# Mutating a nanobody against a Rho termination factor-like domain

The target is a Rho termination factor-like N-terminal domain-containing protein, possibly just one domain.

Target sequence: MPARENLPSTIARSPQKAQDTYAETLDSAIAQYGDGERAHRTALASLKHSFEKVGDHWEPKEQRGPSDEQAERGAADTALPTAGGVDANASKQHLLEVAKRLDVRGRSRMTKDELVEAIGKANDAESRRTLKAEREE

Starting nanobody, numbered sequentially: QVQLQESGGGLVQPGGSLRLSCAASGSTFRIFNMGWYRQVPGKERELVATIVGDKLTIFADSARGRFTISRGNAKNTVYLQMNNLKPEDTAVYYCWSFALGEEPSTTWGQGTQVTVSS

Modelled complex:
């Protein structure tokens, strides 16, 4: 069965290129590894190279680096996404914009690390609400 | 084990063009994704372009319209054509690949310097 017909709900709510990235990788991963959790984790890993989770869907990662004034901490490692799909290497300004869209209170006083944590929690909470609402329809 | 060899970097005037190449070797595994990140010293690494499979492309906003990404006939080579270069494009450009081997894996190249200066 083509992966495009059975996308995870957070990915199905995402832009077409995010959906295509996941689905094409999943089809190839199933051919390589069999249909199981490894194939699905592989497809998710592929998605995370280019997309970040914002609430209950995925969007392209930040396309420009932070300004010098906002780049107080360089990220040393981009290898693993954090829980919740947050791009910990994004600029503080970008993280503030994401936090604003998720209605994270107190965001203007947060450090970059605090923003990453808060966005991750907000992503998890939003995904739970959306999945629960879909099941209860 | 996949090894990546970048080439094509250099010094160019604003408005000029460069073509970066990245060739993967050392594995018969299917290399599924390839792409480019760049890093200005002291700043965070940023996505430039990705090609997923044979034809699905993803571009950073800063690259859209000026850069193209493609794969070579052997499928283990990726090219980044950079046109209308600006000083802001000055960075170390890293190739990366995502391969579906016994385990899925990501490999990074050594980087190639692109300098855009009048």
């Amino acid at each position: 069965m083509p992966a495009r017909e059975n996308l995870p709900s957070t990915i199905a709510r995402s832009p077409q290129k995010a959906q295509d990235t996941y689905a094409e990788t999943l089809d190839s991963a199933i051919a390589q590894y069999g249909d199981g959790e490894r194939a699905h984790r592989t497809a998710l890993a592929s998605l995370k190279h280019s997309f970040e989770k914002v609430g209950d869907h995925w969007e392209p990662k930040e396309q420009r680096g932070p300004s010098d004034e906002q780049a107080e901490r360089g990220a040393a490692d981009t290898a693993l996404p954090t829980a919740g799909g947050v791009d910990a290497n994004a600029s503080k300004q970008h993280l503030l914009e994401v936090a604003k869209r998720l209605d994270v209170r107190g965001r203007s006083r947060m450090t970059k690390d605090e923003l990453v944590e808060a966005i991750g929690k907000a992503n998890d909470a939003e995904s739970r609400r959306t999945l629960k609402a879909e099941r209860e329809e | 084990q996949v090894q990546l060899q970048e080439s094509g970097g250099g010094l160019v005037q604003p408005g000029g063009s460069l073509r970066l190449s990245c060739a993967a070797s050392g594995s018969t595994f299917r290399i599924f994704n390839m792409g480019w990140y760049r890093q200005v010293p002291g700043k965070e690494r940023e996505l430039v372009a990705t090609i997923v499979g044979d034809k699905l492309t993803i571009f950073a906003d800063s690259a859209r319209g000026r850069f193209t990404i493609s794969r070579g006939n052997a499928k283990n080579t990726v090219y980044l054509q950079m046109n209308n270069l600006k000083p802001e494009d000055t960075a170390v450009y890293y190739c990366w690949s995502f391969a579906l081997g016994e385990e899925p894996s990501t490999t990074w190249g050594q980087g190639t310097q692109v300098t855009v200066s009048s």

All structures and mutation effects here are computed predictions, not measurements.

## CDR2 and its neighbours

Binder Leu56 packs against target Lys17, Asp20 and Thr21, while Phe59 grazes target Gln63. How does tryptophan in place of both fare?

Prediction: Worse than the start. No reliable pose emerges, perhaps because the larger rings do not fit.

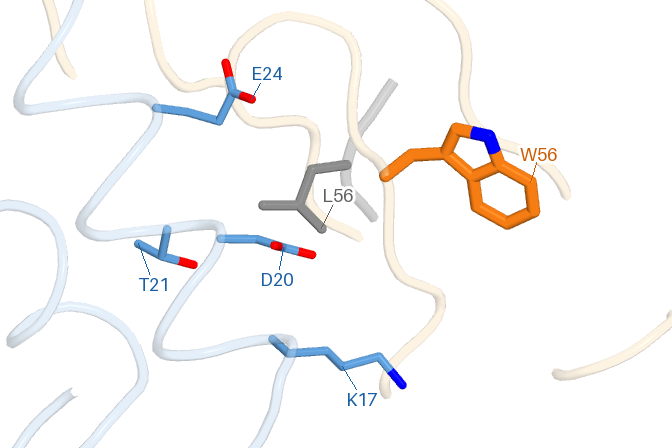
Tryptophan in place of Leu56 near target Lys17, Asp20 and Thr21, with the old side chain gray, the new orange and target residues blue. In every panel, a dashed line is a polar contact in that particular model; the discussion ignores those that don't recur across predictions.

Binder Asn33 hydrogen-bonds to target Ser46. Is leucine in place of Asn33, with isoleucine in place of Leu56, deleterious?

Prediction: No, about neutral, so the start remains the working design. Leu33 packs against target Ser46 and Ile56 against target Asp20 and Glu24, possibly offsetting the lost bond.

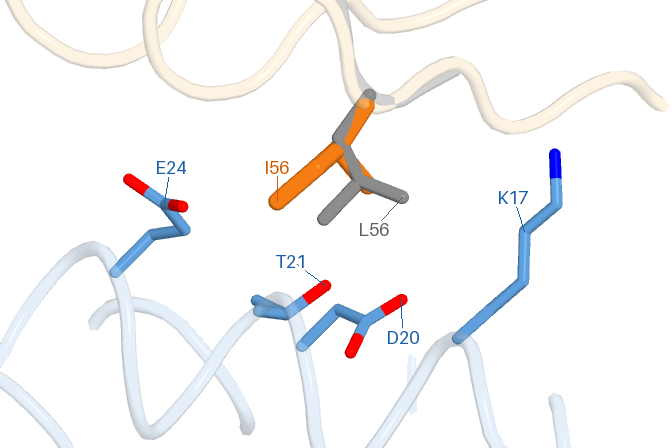
Isoleucine in place of Leu56, near target Asp20 and Glu24.

## CDR1 and CDR3

Binder Phe32 rests on target Glu24, Thr25 and Ser28; Glu102's backbone bonds to target Arg38. Would asparagine in place of Phe32, with tyrosine in place of Glu102, mature affinity?

Prediction: No, it erodes sharply, with no dependable pose. The target helix may need a ring against it.

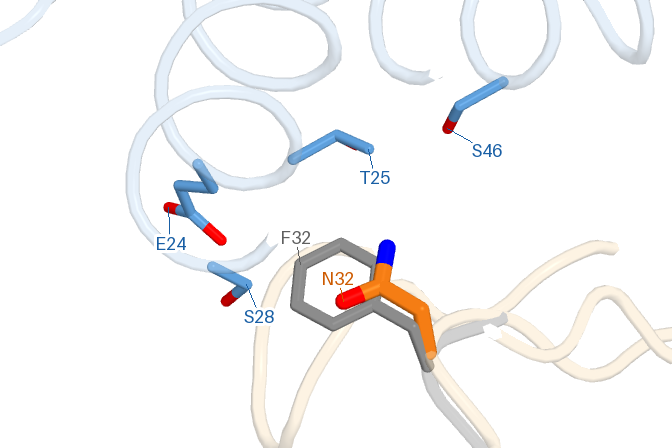
Asparagine in place of Phe32, overlaid on the earlier pose near target Glu24, Thr25 and Ser28.

Does glutamine in place of Asn33, the partner of target Ser46, improve affinity alongside tyrosine in place of Glu102?

Prediction: Yes, and this becomes the working design. Gln33 bonds to both side chain and backbone of target Ser46, probably through its longer reach. Tyr102 keeps the backbone bond, and its share of the gain is unknown.

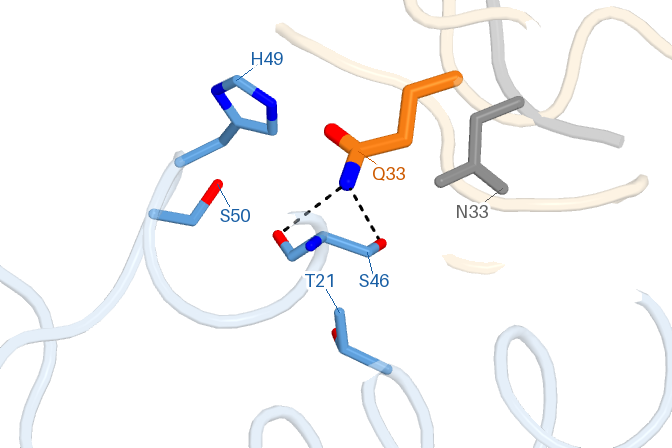
Glutamine in place of Asn33, near target Ser46.

Binder Phe98 covers target Thr42, Ser46 and His49; Gly101's backbone bonds to target Tyr33. How does leucine in place of Phe98 fare with arginine in place of Gly101?

Prediction: Worse. Leu98 touches only target Ser46, and Arg101's backbone bonds to target Gln32 instead. Binder Tyr37 gains contact with target His49, but losing glycine's flexibility may cost more.

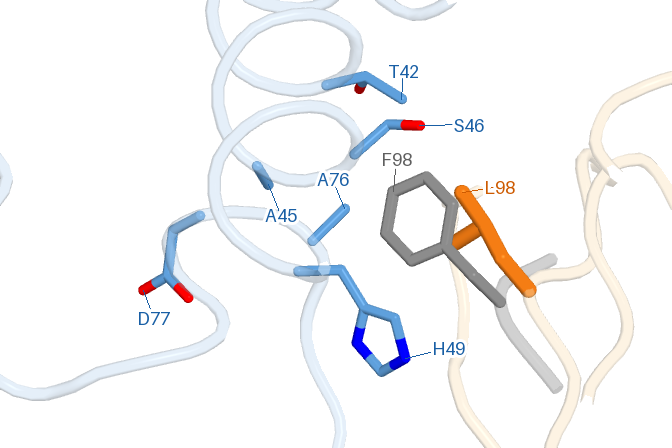
Leucine in place of Phe98, near target Thr42, Ser46 and His49.

Binder Phe29 brushes target Gln32, Phe32 lies on target Glu24, Thr25 and Ser28, and Ser105 has no stable contact. Is serine in place of Phe29, histidine in place of Phe32 and threonine in place of Ser105 deleterious?

Prediction: No, it is advantageous and becomes the working design. His32 keeps a ring on target Thr25 and adds a hydrogen bond, while Ser29 and Thr105 make no lasting contact. The pose shifts: binder Arg30 bonds to target Gln32 and binder Tyr37 to target His49 and Lys61, while framework bonds to target Gln63, Gly65 and Asp68 disappear. No single mutation can be credited.

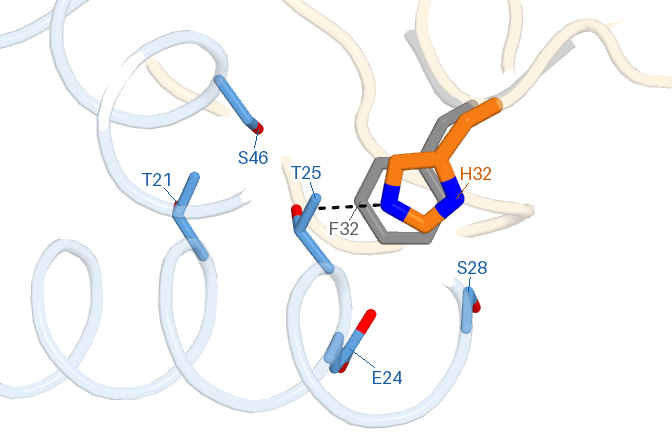
Histidine in place of Phe32, near target Thr25.

Binder Gln33 bonds twice to target Ser46, and Thr106 bonds to target His49. Would lysine in place of Gln33, with serine in place of Thr106, mature affinity?

Prediction: No, it erodes greatly. Ser106 keeps its bond, but Lys33 holds only the backbone of target Ser46, and framework contacts with target Ser50 and Lys61 are lost. An amide, able to donate and accept hydrogen bonds, may suit this site better.

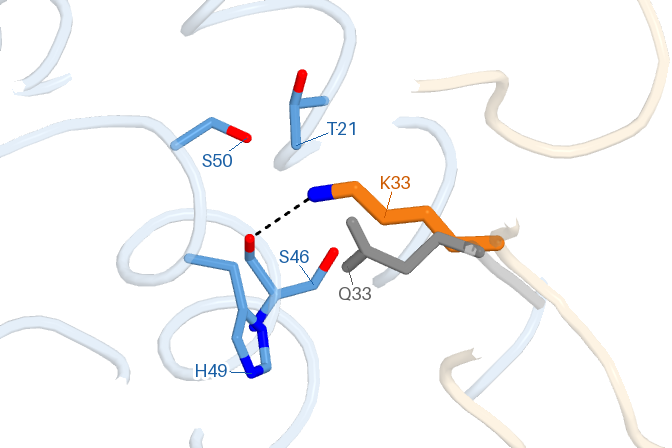
Lysine in place of Gln33, near target Ser46.

Binder Arg30 bonds to target Gln32; Thr28 and Ser29 lack stable contacts. Does aspartate in place of Thr28, phenylalanine in place of Ser29 and isoleucine in place of Arg30 improve affinity?

Prediction: No, it drops steeply. None of the three engages the target, and the pose shifts, breaking binder Glu44's salt bridge to target Lys112. Isoleucine's side chain cannot hydrogen-bond, which may contribute.

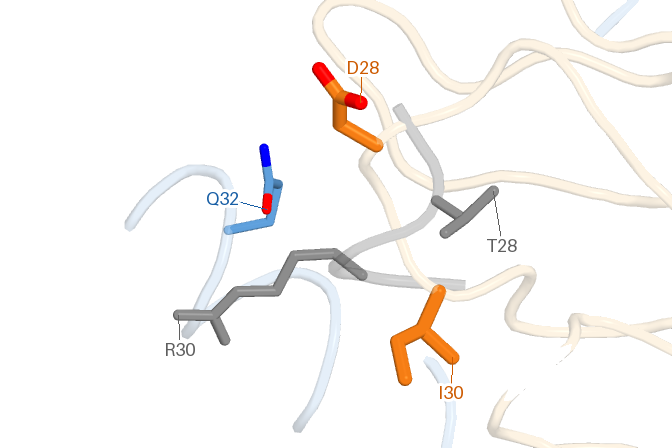
Isoleucine in place of Arg30 and aspartate in place of Thr28, with target Gln32.

Binder Tyr102's backbone bonds to target Arg38, and Thr106 bonds to target His49. How does valine in place of Tyr102 fare with isoleucine in place of Thr106?

Prediction: Far worse. Val102 keeps the backbone bond, but Ile106 only skims target His49, and binder Gln33 and Tyr37 each lose a bond. The missing hydroxyl at 106 is a plausible cause.

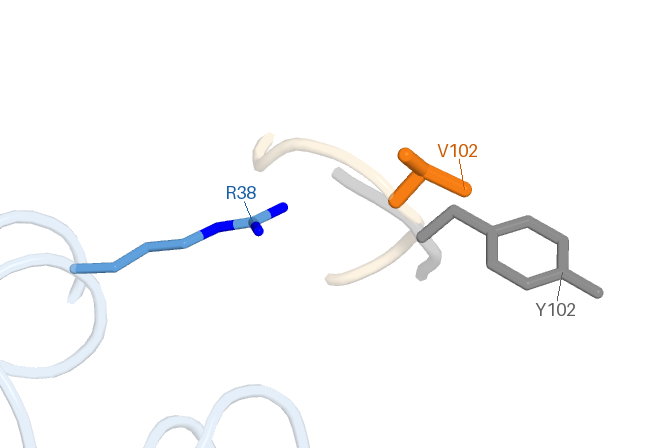
Valine in place of Tyr102, near target Arg38.

## Around target His49, Ser50 and Tyr33

Binder Thr50 bonds to target Ser50; Pro104 packs against target Tyr33 and Thr42. Is isoleucine in place of Thr50, with methionine in place of Pro104, deleterious?

Prediction: Yes, severely. The nanobody docks differently, with Met104 on target Asp20 and Ile50 grazing target Ser28. Losing a hydroxyl and proline's rigidity may both matter.

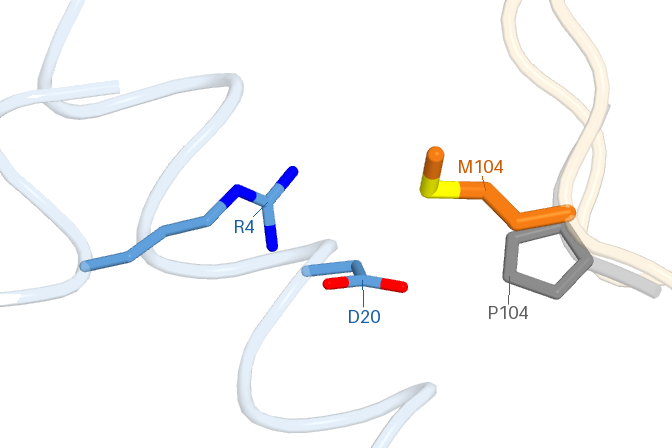
Methionine in place of Pro104 near target Arg4 and Asp20, with the old binder overlaid on the new pose.

Binder Thr50 bonds to target Ser50, Ile58 packs against target Ser50 and Phe51, and Gly101's backbone bonds to target Gln32 and Tyr33. Would tyrosine in place of Thr50, leucine in place of Ile58 and serine in place of Gly101 mature affinity?

Prediction: No, it erodes heavily. Tyr50 still bonds to target Ser50, but Leu58 retains only target Phe51 and Ser101 only target Tyr33. The pose shifts, perhaps from tyrosine's bulk, costing binder Gln33 and Tyr37 hydrogen bonds.

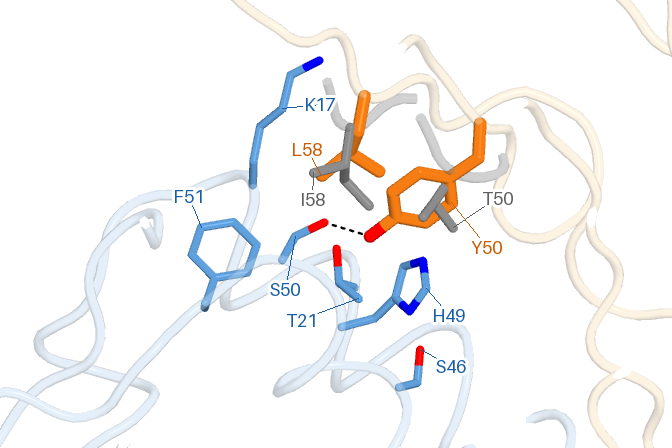
Leucine in place of Ile58 and tyrosine in place of Thr50, near target Ser50 and Phe51.

Binder Ile58 touches target Ser50 and Phe51, and Trp96 touches target His49. Does valine in place of Ile58, with isoleucine in place of Trp96, improve affinity?

Prediction: Yes, and both join the working design. The contacts persist, Val58 adds target Lys17, and binder Gln33 now packs against and bonds to target His49. Smaller side chains may allow a closer fit.

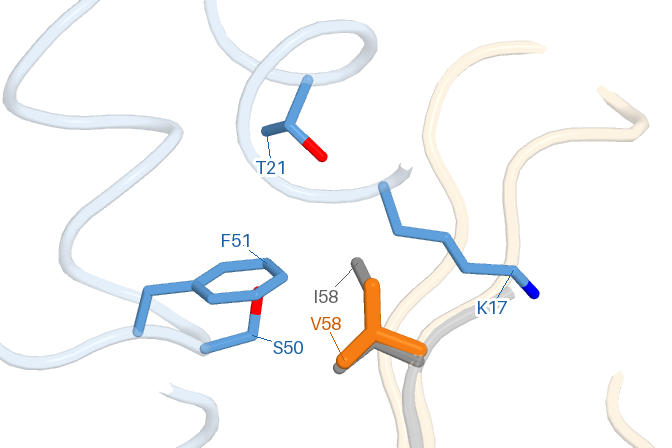
Valine in place of Ile58, near target Lys17, Ser50 and Phe51.

Binder Thr50 bonds to and packs against target Ser50; Leu100 lies against target Ser28 and Tyr33. How does methionine in place of Thr50 fare with tyrosine in place of Leu100?

Prediction: Far worse, with no trustworthy pose. Both are larger and could crowd the interface.

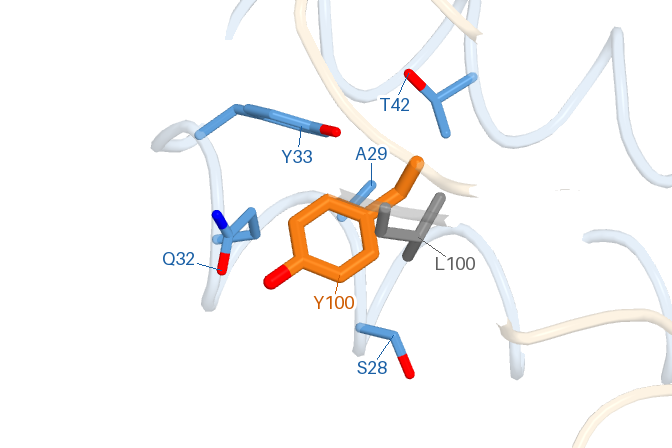
Tyrosine in place of Leu100, overlaid on the earlier pose near target Ser28 and Tyr33.

Binder Gln33 grips target Ser46 and His49; Leu56 covers target Asp20, Thr21 and Glu24. Is asparagine in place of Gln33, with isoleucine in place of Leu56, deleterious?

Prediction: Yes, strongly. Asn33 keeps just one bond, to target Ser46, and Ile56 misses target Thr21. Since Ile56 appears in a neutral variant above, the shorter amide is the likelier cause.

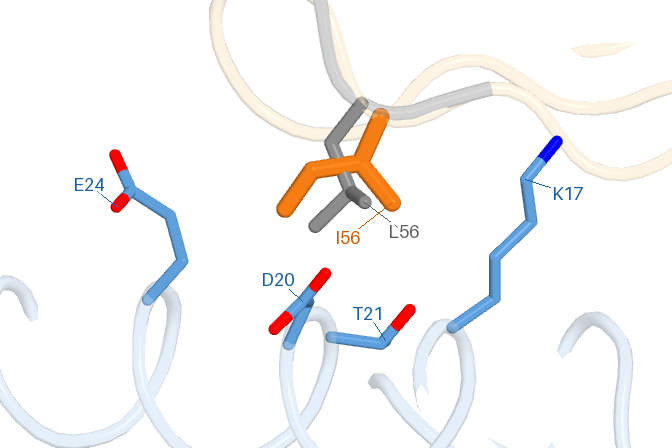
Isoleucine in place of Leu56, near target Asp20, Thr21 and Glu24.

Binder Leu100 and Pro104 both touch target Tyr33, along with target Ser28 and Thr42 respectively. Would threonine in place of Leu100, with tyrosine in place of Pro104, mature affinity?

Prediction: No, it erodes sharply. In a different pose, Thr100 has no stable partner and Tyr104 meets target Pro8, Tyr22 and His40. The original nonpolar pair probably anchors CDR3.

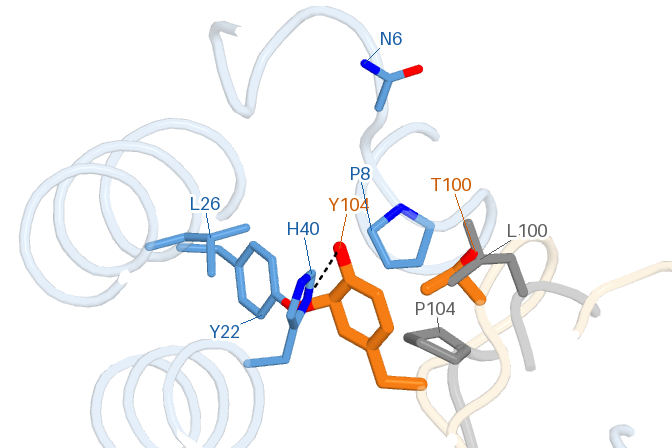
Tyrosine in place of Pro104 and threonine in place of Leu100 near target Pro8, Tyr22 and His40, with the old binder overlaid on the new pose.

Binder Arg30 bonds to target Gln32, and Ile96 touches target His49. Does leucine in place of Arg30, with tyrosine in place of Ile96, improve affinity?

Prediction: No, it drops greatly. Leu30 merely brushes target Gln32. Tyr96 still touches target His49, but binder Gln33 no longer does, suggesting that a large ring at 96 interferes.

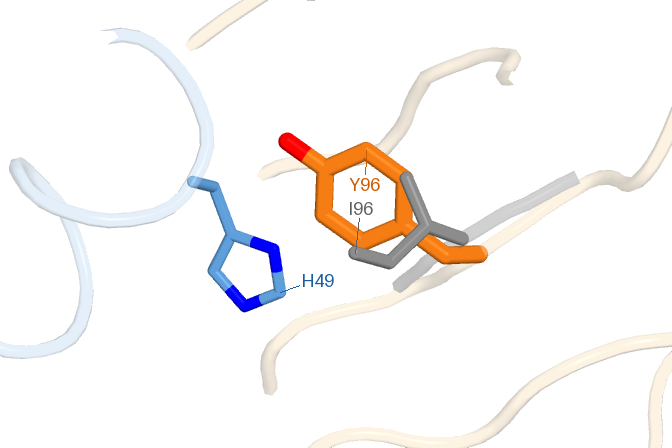
Tyrosine in place of Ile96, near target His49.

Binder Phe98 spans target Thr42, Ala45, Ser46 and His49; Tyr102's backbone bonds to target Arg38. How does leucine in place of both fare?

Prediction: About equally, so the working design stands. Leu102 keeps the backbone bond and binder Pro104 gains target Arg38. Yet Leu98 touches only target Ser46, and binder Arg30 and Thr57 lose hydrogen bonds. The contacts do not explain the tie.

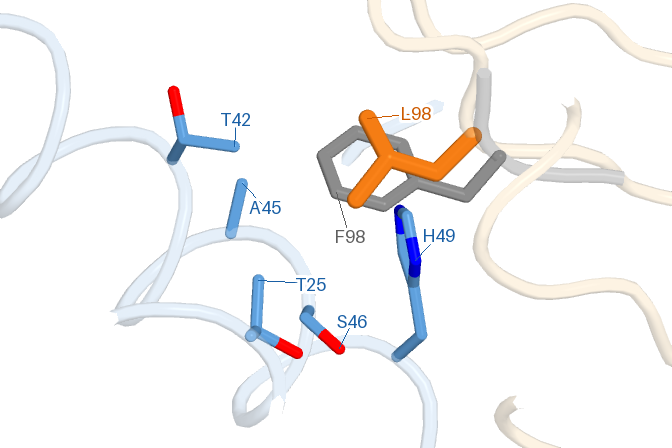
Leucine in place of Phe98, near target Thr42, Ala45, Ser46 and His49.

## The whole interface

The best design carries Ser29, His32, Gln33, Val58, Ile96, Tyr102 and Thr105, and is predicted to be far better than the start, with a confidently modelled interface.

Its sequence: QVQLQESGGGLVQPGGSLRLSCAASGSTSRIHQMGWYRQVPGKERELVATIVGDKLTVFADSARGRFTISRGNAKNTVYLQMNNLKPEDTAVYYCISFALGYEPTTTWGQGTQVTVSS

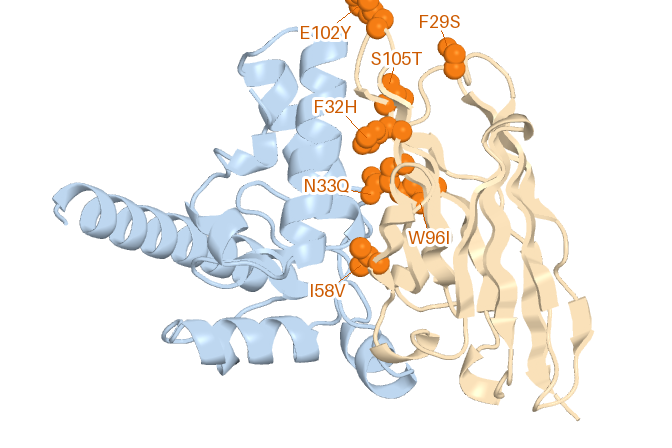
The final complex, with the target pale blue, the binder pale orange and side chains that differ from the start as orange spheres.

Although every variant combines mutations, the predictions favor a hydrogen-bond network around target Ser46, His49 and Ser50, supplied by binder Gln33, Tyr37, a small hydroxyl residue at 50 and Thr106. Compact, branched side chains at binder 58 and 96 appear to help it form.

Elsewhere they favor a hydrogen-bonding ring at binder 32 against target Thr25, an aliphatic residue at 56 against target Asp20 and Glu24, and Leu100, Gly101 and Pro104 around target Tyr33. Binder 102 bonds through its backbone and accepts several side chains, while 98 can tolerate leucine.

The changes to avoid, judging from variants predicted to bind less well, are lysine or asparagine at binder 33, tryptophan at 56 and 59 together, larger residues at 50, large rings at 96, isoleucine at 106, nonpolar replacements for Arg30 and disruption of Leu100, Gly101 or Pro104.